# Tuning a minibinder against a PTS EIIA domain

The surface this binder covers combines exposed loops, a hydrophobic patch and a helical stretch bearing lysine, arginine and glutamate. It belongs to a PTS EIIA type-2 domain-containing protein from Gammaproteobacteria bacterium SG8_31. The binder, 63 residues long, meets it mainly through its third helix.

Target sequence: MDIASIIEPSRVLRNVEARSKKHALDILSEMIAGADENLSQGEVFDSLIGREKVGCTAMPGGVAIPHGCIDGIDKIIGAFVKLGEPVDYDTPDEGPVDLMFAVVLPKSPGTDRKACLREIASMFEQPSFLRMLRNARSSRALYDMIKAQMTPQSASA

Starting binder: GVTKEELLEKMKKEPFYKKYEKEILVLLEYLDKLIKGGATDKEVRYEYLRGMFYFELDYVYSQ

Predicted complex (target, then binder):
């Protein structure tokens, strides 16, 4: 799966101000909706919130991967934010979250949603990568770092 | 510190526990080995949360 095509520079932002988990999801939903003229922010938000109600999408290390499935899209669409201040993610064990990679996926049978989400999650399991993202000085640097990490890893060793 | 019993009680609260009970108990045995081997609470909690994240992901997309 070519996961590197999931994000674009306009959907990666640094120093995002969010008051809460819900506000952060709202911001990410707007960013994602901007990728497809037929998507509304409300549709995306409802999809992400609906998934969160089944169970929290936080990982250890201050990371969350909010996600949901949407009818009417034919490609996977992602957005990433580094929050200026971490938000409470309703999970006493995972702690607050400042790195969020939100993803909406087609409902079509040809989409391996589990494999896509596992691949994204594996990217955030590396503490050195999380530290690099947190030290980034611009939204473009964040984008470049994520894009590079999504590309085959043999070149970085 | 964190204990095997405490982790099991948390695991049993998840809606996916019954579906993945065998696999969850395998994870629990691994975490217990980390505890007995001297891993810190932070290290054990990390592996617990990572494993539970993936079980939940599998549960959502198996329906």
């Amino acid at each position: 799966m070519d996961i590197a095509s999931i994000i674009e520079p306009s959907r990666v932002l640094r120093n995002v101000e969010a008051r809460s988990k819900k506000h952060a999801l709202d911001i990410l939903s707007e960013m994602i909706a901007g990728a497809d003229e037929n998507l509304s922010q409300g549709e995306v938000f409802d999809s992400l919130i609906g998934r969160e109600k089944v169970g929290c999408t936080a990982m250890p290390g201050g990371v969350a991967i909010p996600h949901g499935c949407i009818d009417g899209i034919d490609k996977i669409i992602g957005a990433f934010v580094k929050l200026g201040e971490p938000v409470d993610y309703d999970t006493p064990d995972e702690g607050p979250v400042d790195l969020m990679f939100a993803v909406v996926l087609p409902k079509s049978p040809g989409t391996d949603r589990k494999a896509c989400l596992r691949e994204i999650a594996s990217m955030f399991e590396q503490p050195s990568f999380l530290r690099m993202l947190r030290n980034a000085r611009s939204s473009r640097a964040l984008y470049d770092m994520i894009k590079a990490q999504m590309t085959p890893q043999s070149a970085s060793a | 510190g964190v204990t095997k019993e405490e982790l099991l009680e948390k695991m049993k609260k998840e809606p996916f526990y019954k579906k993945y009970e065998k696999e969850i108990l395998v994870l629990l045995e691994y975490l217990d080995k980390l505890i007995k081997g001297g891993a810190t609470d932070k290290e054990v909690r990390y592996e617990y949360l990572r494993g539970m994240f993936y079980f939940e992901l599998d549960y959502v997309y198996s329906q």

All structures and binding outcomes here come from computation, not experiment. Each candidate is compared with its parent, the best design so far, and mutations always refer to the binder.

## 1. Leu49Arg + Leu57Pro

Problem: In helix 3, Leu49 rests against the target's Pro60, Asp93 and Glu94, and Leu57 against its Leu117 and Arg118. What happens with arginine and proline in their places?

Solution: Predicted affinity decreases sharply, and no reliable bound arrangement emerges. Proline may disturb the helix while removing a hydrophobic contact, though its effect cannot be separated from the arginine's.

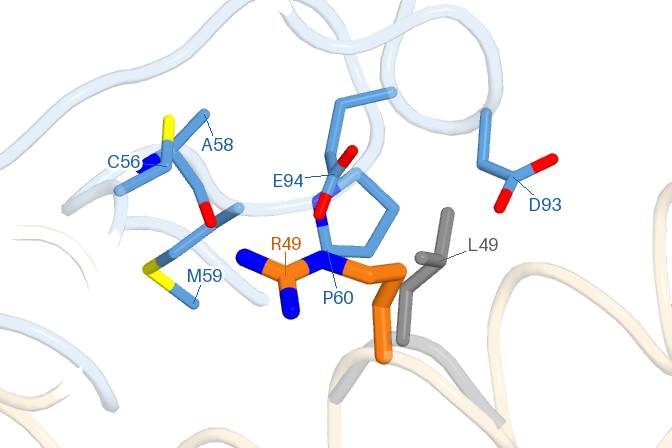
Leu49Arg overlaid on the parent's pose, with the old side chain gray, the new one orange and target residues, including Pro60, Asp93 and Glu94, blue. These views use one predicted model apiece and draw its polar contacts as dashes; a bond that most other predictions lack is treated as absent in the text.

## 2. Leu49Lys + Leu57Phe + Asp58Leu

Problem: The same leucines change along with Asp58, which touches target Lys114 and forms a salt bridge with Arg118. How does this trio fare?

Solution: It is a much poorer predicted binder, with no dependable placement on the target. Leucine cannot replace aspartate's charge pairing, one plausible cost among the three changes.

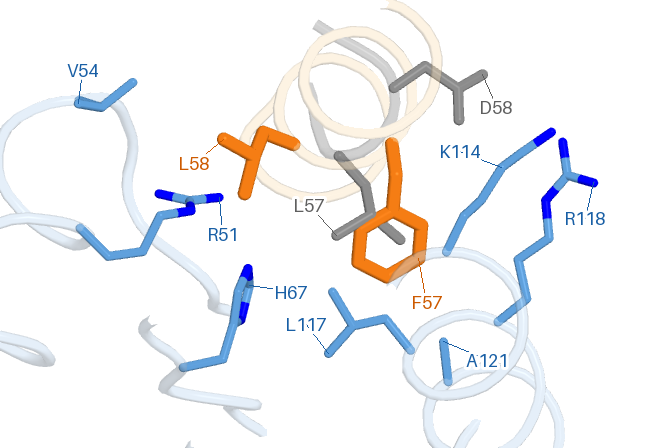
Leu57Phe + Asp58Leu beside target Lys114, Leu117 and Arg118.

## 3. Lys10Tyr + Val60Ile

Problem: Lys10, in helix 1, pairs with target Asp93, while Val60, in helix 3, leans on target Arg51. What do tyrosine and isoleucine bring?

Solution: A large decrease in predicted affinity follows, and the binding geometry becomes uncertain. Either the missing positive charge or the extra bulk at position 60 could be responsible.

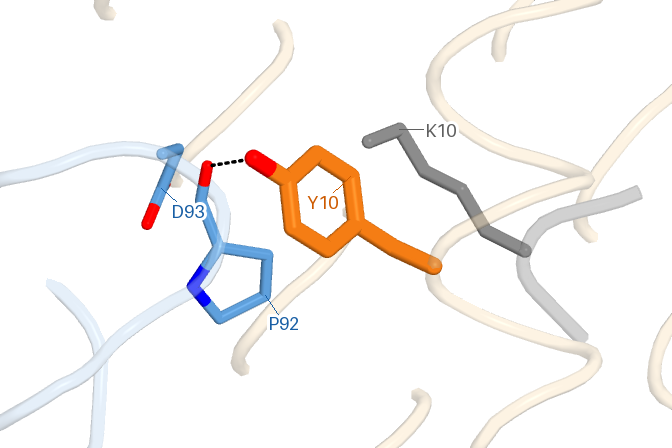
Lys10Tyr near target Pro92 and Asp93.

## 4. Glu14Gln + Tyr46Trp

Problem: The loop residue Glu14 has no steady partner on the target, and Tyr46, in helix 3, lies against target Pro60. How do a neutral amide and a larger ring compare?

Solution: This candidate is a better predicted binder and becomes the parent. Trp46 keeps the contact with target Pro60 and also reaches Gly61 and Pro127, while Gln14 makes no steady contact. The broader ring is the likelier contributor, although neither mutation is tested alone.

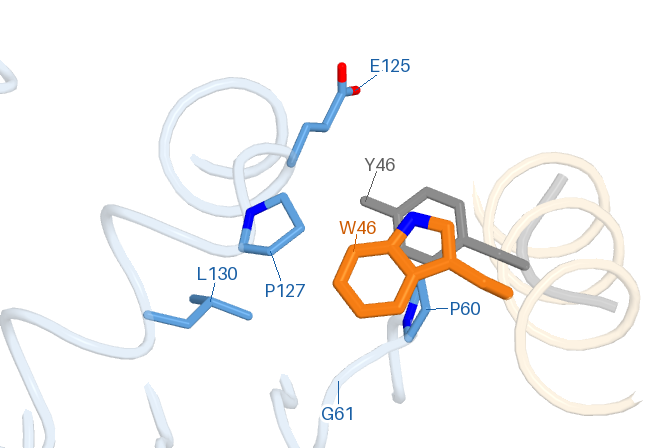
Tyr46Trp with target Pro60, Gly61 and Pro127.

## 5. Trp46Val + Arg50Asn

Problem: Trp46 now covers target Pro60, Gly61 and Pro127. One helical turn along, Arg50 touches target Pro60 and Glu125. What if both side chains shrink?

Solution: Predicted affinity decreases greatly, leaving no trustworthy model of the complex. Valine and asparagine are probably too short to span this part of the surface.

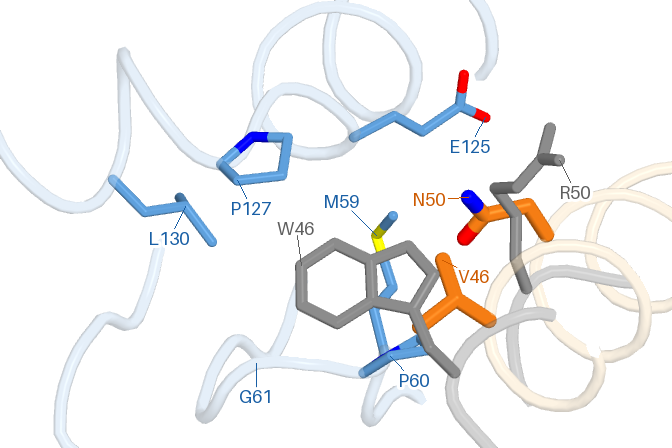
Trp46Val + Arg50Asn near target Pro60, Glu125 and Pro127.

## 6. Trp46Asn + Val60Asp

Problem: Asparagine replaces the tryptophan on the target's proline patch, and aspartate replaces the valine touching target Arg51. How do polar groups fare at these sites?

Solution: The result is a far poorer predicted binder that cannot be placed reliably. An acid near arginine could form a salt bridge, but any such benefit seems outweighed by the loss of nonpolar surface.

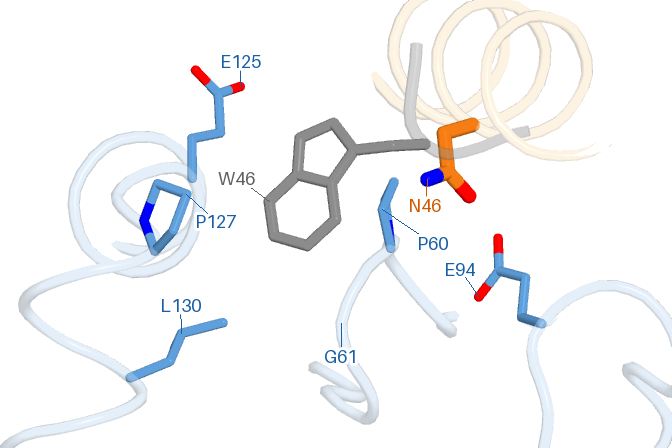
Trp46Asn alongside target Pro60, Gly61 and Pro127.

## 7. Val60Asn + Tyr61Arg

Problem: Near the binder's C terminus, Val60 meets target Arg51, and Tyr61 sits among target His67, Arg113, Lys114 and Leu117. What follows from an amide and a positive charge here?

Solution: Predicted affinity decreases steeply, and the pose is unresolved. Arginine removes an aromatic ring and brings positive charge toward basic target residues, a likely mismatch. The asparagine may add to the cost.

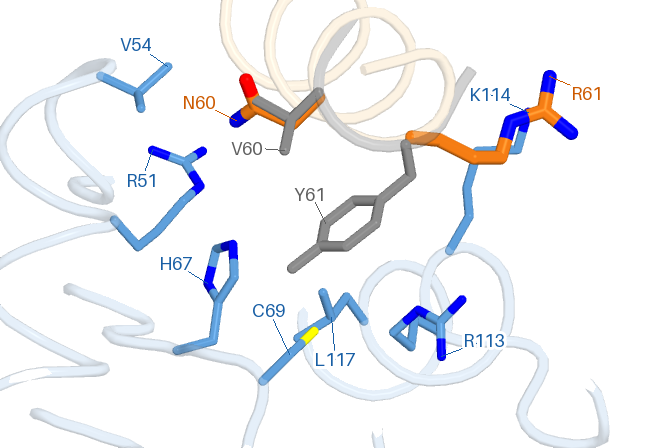
Val60Asn + Tyr61Arg overlaid on the parent's pose, with target Arg51, His67, Arg113 and Lys114.

## 8. Leu49Ala + Tyr54His

Problem: Leu49 contacts target Pro60 and Glu94. Tyr54, also in helix 3, lies across target Arg118, Ala121 and Glu125, hydrogen bonding to the last. How do smaller replacements compare?

Solution: They give a much poorer predicted binder with no clear docking position. Histidine can form hydrogen bonds, but may fall short of where tyrosine's hydroxyl reaches. Alanine's share is unknown.

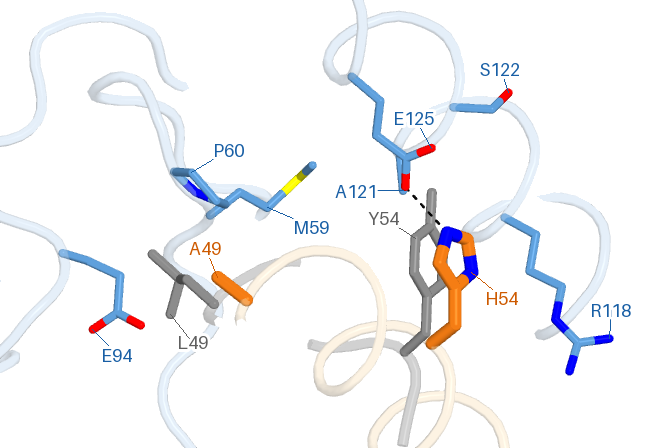
Leu49Ala + Tyr54His with target Pro60, Glu94, Arg118 and Glu125.

## 9. Arg50Lys + Leu57His

Problem: Arg50 lies along target Pro60 and Glu125, and Leu57 along target Leu117 and Arg118. What comes of keeping the first one's charge and giving the second a polar ring?

Solution: There is a large decrease in predicted affinity, without a credible pose to inspect. Histidine may suit the target's leucine poorly, and lysine lacks arginine's broad, flat tip.

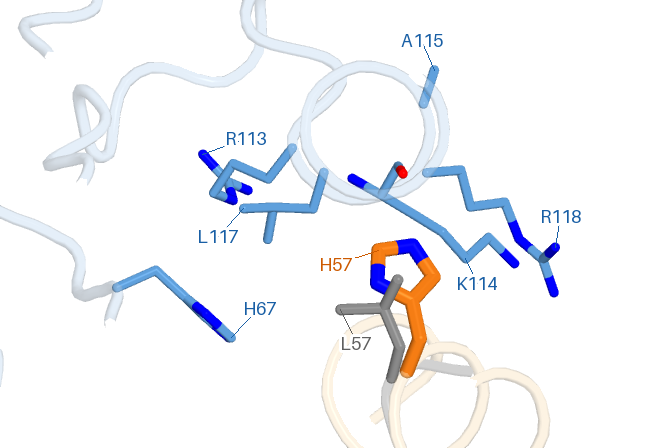
Leu57His overlaid on the parent's pose, near target Lys114, Leu117 and Arg118.

## 10. Tyr48Phe + Leu49Gly + Glu56Pro

Problem: Tyr48 has no steady target contact, Leu49 touches target Pro60 and Glu94, and Glu56 pairs with target Arg51 while resting on Gly55. What do phenylalanine, glycine and proline do within helix 3?

Solution: Predicted affinity increases, and all three mutations carry forward. Phe48 meets target Asp93, Gly49 only grazes the surface, and Pro56 retains target Gly55 without the salt bridge. Binder Tyr59 and Val60 gain contact with target Val54, and Tyr61 with target Cys69, while Leu57 leaves target Arg118.

Glycine and proline usually destabilize helices, so this is surprising. The scattered gains suggest that the helix settles differently against the target, but no single mutation can take the credit.

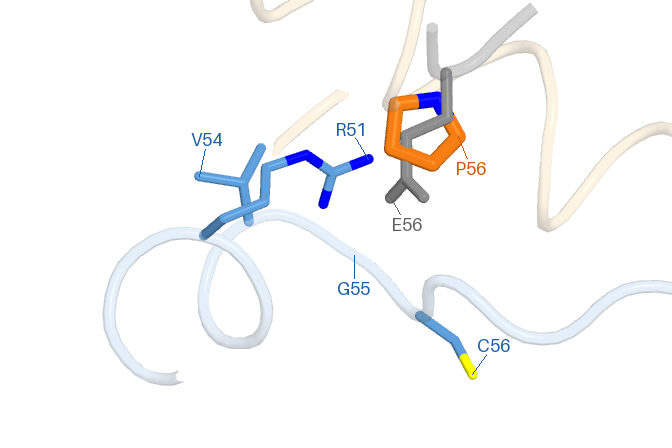
Glu56Pro beside target Arg51, Val54 and Gly55.

## 11. Arg45Tyr + Trp46Met

Problem: In helix 3, Arg45 forms a salt bridge with target Asp93, and Trp46 covers target Pro60 and Gly61. How do tyrosine and methionine perform?

Solution: The candidate is a poorer predicted binder. Tyr45 touches target Asp93 without pairing charges, Met46 keeps only target Pro60, and binder Arg50 loses its contact with that proline. Lost charge attraction and reduced coverage may both matter.

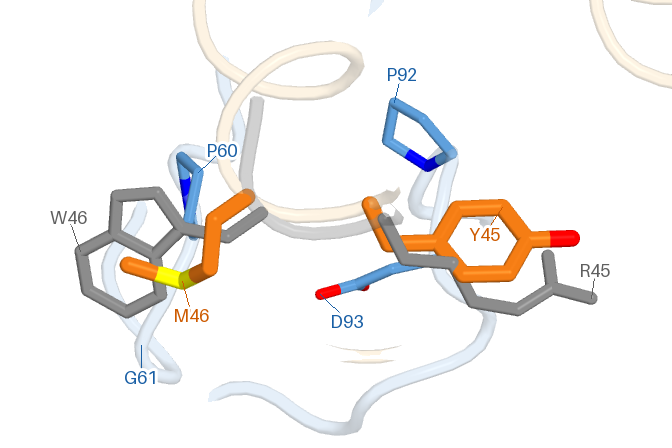
Arg45Tyr + Trp46Met with target Pro60, Gly61 and Asp93.

## 12. Arg50Lys + Tyr54Thr

Problem: Two binder residues converge on target Glu125, Arg50 through a salt bridge and Tyr54 through a hydrogen bond. What if they become lysine and threonine?

Solution: Predicted affinity decreases markedly. Lys50 preserves the salt bridge, but Thr54 merely brushes target Arg118. Binder Trp46 also loses target Gly61, and Tyr61 loses target Lys114. Since the charge pair survives, the missing tyrosine is the stronger suspect.

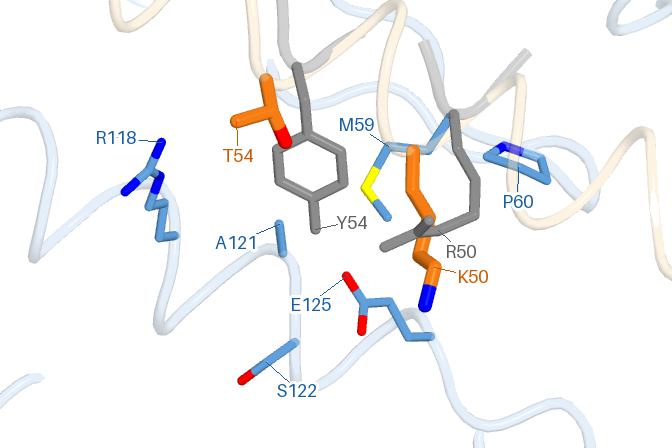
Arg50Lys + Tyr54Thr near target Arg118, Ala121 and Glu125.

## 13. Phe48Ile + Phe53Ala + Leu57Ala

Problem: Phe53, in helix 3, nestles among target Thr57, Ala58, Met59, Ile65 and Ala121. Phe48 touches target Asp93, and Leu57 target Leu117. What is the effect of trimming all three?

Solution: A far poorer predicted binder results, with no well-defined complex. The alanines probably leave the hydrophobic center of the interface underfilled, although the three effects are entangled.

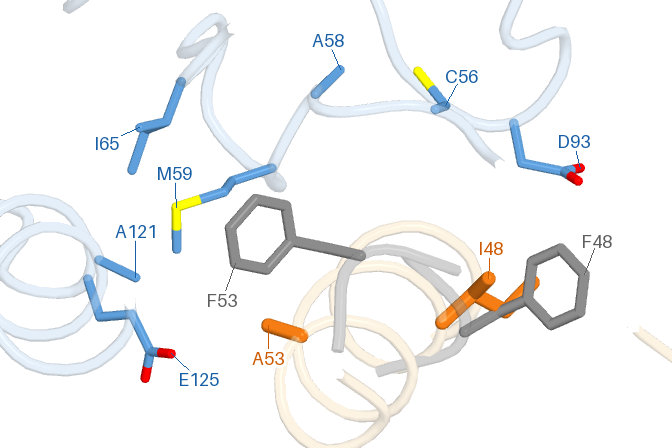
Phe48Ile + Phe53Ala overlaid on the parent's pose, with target Met59, Ile65, Asp93 and Ala121.

## 14. Pro15Trp + Phe16Val

Problem: In a binder loop, Pro15 rests on target Val54, which Phe16 only skims. What happens when the first grows and the second shrinks?

Solution: Predicted affinity decreases substantially. Local contacts look much the same, yet binder Arg45, Trp46 and Pro56 lose their respective links to target Asp93, Gly61 and Gly55. The loop may help position helix 3, so that changing it has effects at a distance.

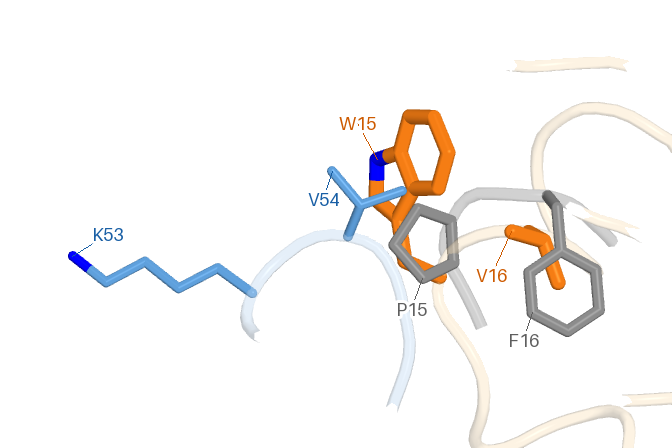
Pro15Trp + Phe16Val beside target Lys53 and Val54.

## 15. Lys33Asn + Gly51Ile

Problem: Neither Lys33, in helix 2, nor Gly51, in helix 3, has a steady target contact. What do asparagine and isoleucine change?

Solution: The pair makes a better predicted binder, which becomes the parent. Neither new residue engages the target. Elsewhere, binder Gln14, Phe16 and Arg45 gain packing against target Pro92, Gly55 and Asp93, respectively, while binder Lys10, Pro56 and Tyr59 each lose a contact.

These exchanges do not clearly explain the gain. Replacing the flexible glycine at position 51 might steady the fold.

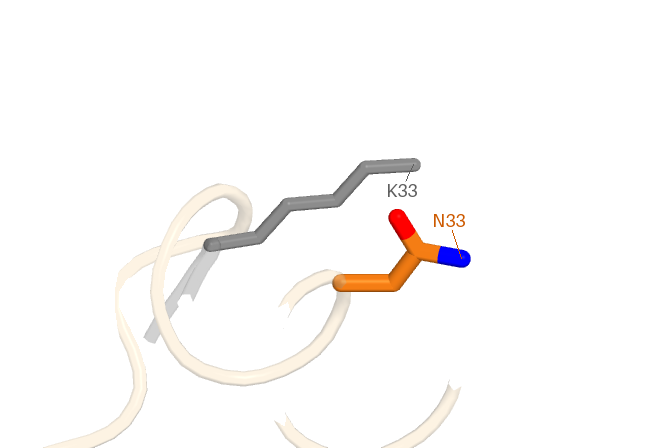
Lys33Asn, with no target residue close enough to be drawn.

## 16. Pro56Glu + Val60Leu

Problem: Pro56 now lightly grazes target Arg51, Val54 and Gly55, while Val60 sits against target Val54. How does the original glutamate fare when it returns alongside a leucine?

Solution: Predicted affinity decreases sharply, and the binder has no convincing placement. Glutamate is compatible with the interface in earlier parents, so either the altered surroundings now favor proline or leucine fits position 60 badly.

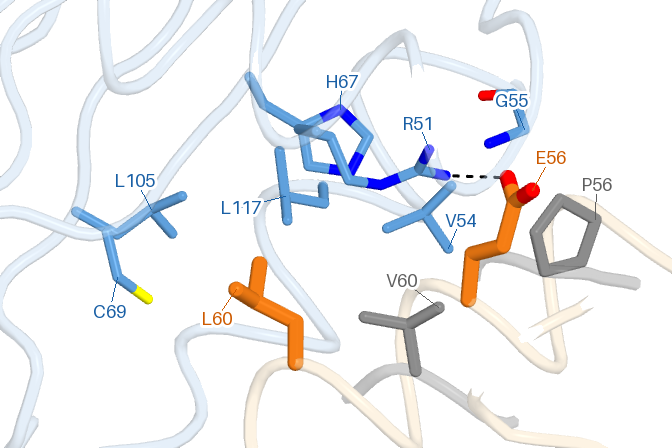
Pro56Glu + Val60Leu near target Arg51, Val54 and Gly55.

## 17. Arg50Tyr + Leu57Ile + Asp58Ser

Problem: Arg50 and Asp58 form salt bridges with target Glu125 and Arg118, respectively, and Leu57 touches target Leu117. What results from two neutral residues and a leucine isomer?

Solution: This is a poorer predicted binder, despite added local packing. Tyr50 reaches target Met59, and Ile57 adds target His67 and Lys114, but Ser58 makes only glancing contact. Both salt bridges vanish, and binder Gln14 and Phe48 lose target Pro92. The new packing apparently cannot offset those losses.

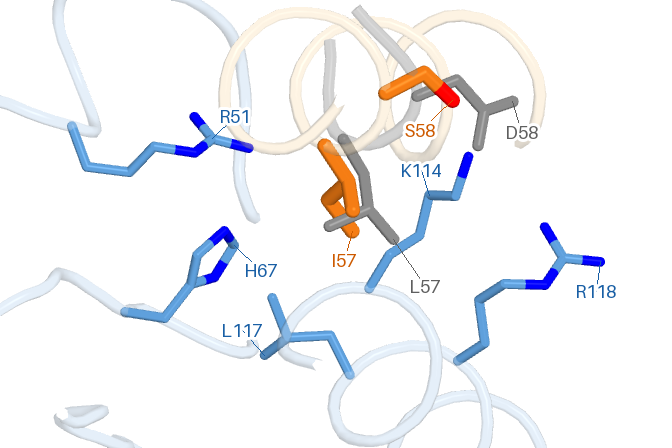
Leu57Ile + Asp58Ser with target His67, Lys114, Leu117 and Arg118.

## 18. Asp58Glu + Tyr59Ile

Problem: Asp58 pairs with target Arg118, while its neighbor Tyr59 has no steady partner. How do a longer acid and a branched hydrophobic residue compare?

Solution: Predicted affinity increases, and both mutations are kept. Glu58 forms salt bridges with both Lys114 and Arg118 of the target, while Ile59 just brushes target Val54. Binder Pro56 regains target Gly55, and Val60 regains target Arg51. Glutamate's extra methylene plausibly lets it reach two basic partners, though isoleucine may also contribute.

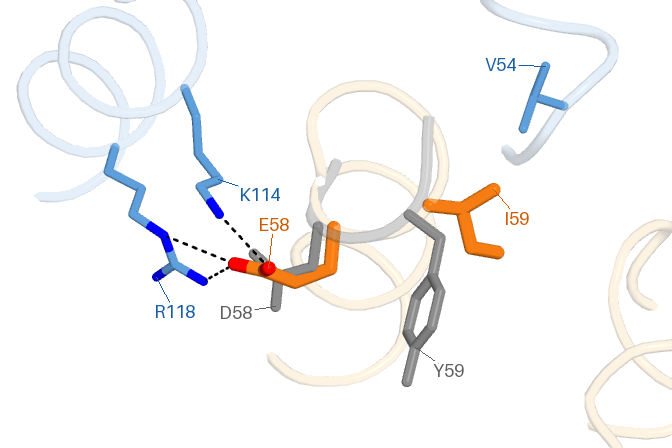
Asp58Glu + Tyr59Ile beside target Val54, Lys114 and Arg118.

## 19. Gln14Ile + Tyr54Phe

Problem: Gln14 rests on target Pro92, and Tyr54 donates a hydrogen bond to target Glu125. What happens when both become nonpolar?

Solution: The candidate is a much poorer predicted binder. Phe54 keeps the ring's contacts with target Arg118, Ala121 and Glu125 but lacks the hydrogen bond, and Ile14 has no steady contact. Packing against target Gly55 and Ala58 is also lost. The hydroxyl probably matters, consistent with the other replacements at position 54, though the loop mutation may share the blame.

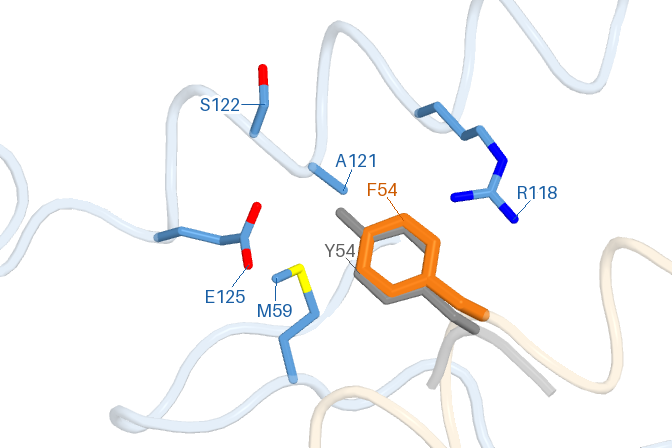
Tyr54Phe with target Arg118, Ala121 and Glu125.

## The resulting design

Candidate 18 is the best overall and a far better predicted binder than the starting design, with a confidently modelled interface. It carries Glu14Gln + Lys33Asn + Tyr46Trp + Tyr48Phe + Leu49Gly + Gly51Ile + Glu56Pro + Asp58Glu + Tyr59Ile.

Final sequence: GVTKEELLEKMKKQPFYKKYEKEILVLLEYLDNLIKGGATDKEVRWEFGRIMFYFPLEIVYSQ

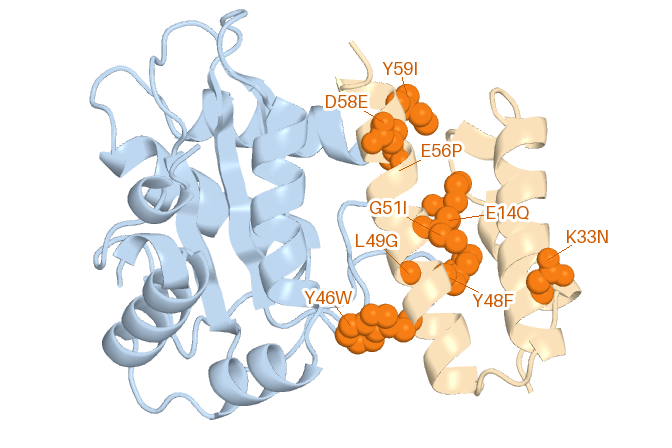
The whole final complex, with the target pale blue, the binder pale orange and side chains that differ from the start as orange spheres.

## What this target wants

Because every candidate combines mutations, preferences at single positions remain inferences. The predictions favor a helix with a broad aromatic and hydrophobic face: Trp46 over the target's Pro60 and Pro127, Phe53 against its Met59 and Ile65, Leu57 on its Leu117, and Tyr61 beside its His67 and Cys69.

Around that face, they favor matched polar groups. Binder Arg50 and the Tyr54 hydroxyl engage target Glu125, while Glu58 reaches target Lys114 and Arg118. Binder Phe48, Gly49 and Pro56 are favored as a set, and the binder loop at positions 14 to 16 adds contacts with target Pro92, Val54 and Gly55.

The predictions argue against shrinking the aromatic anchors, removing the hydroxyl at position 54, or giving up the charges at 50 and 58. Every candidate that replaces binder Leu57 or Val60 has lower predicted affinity, so even similar side chains deserve caution there.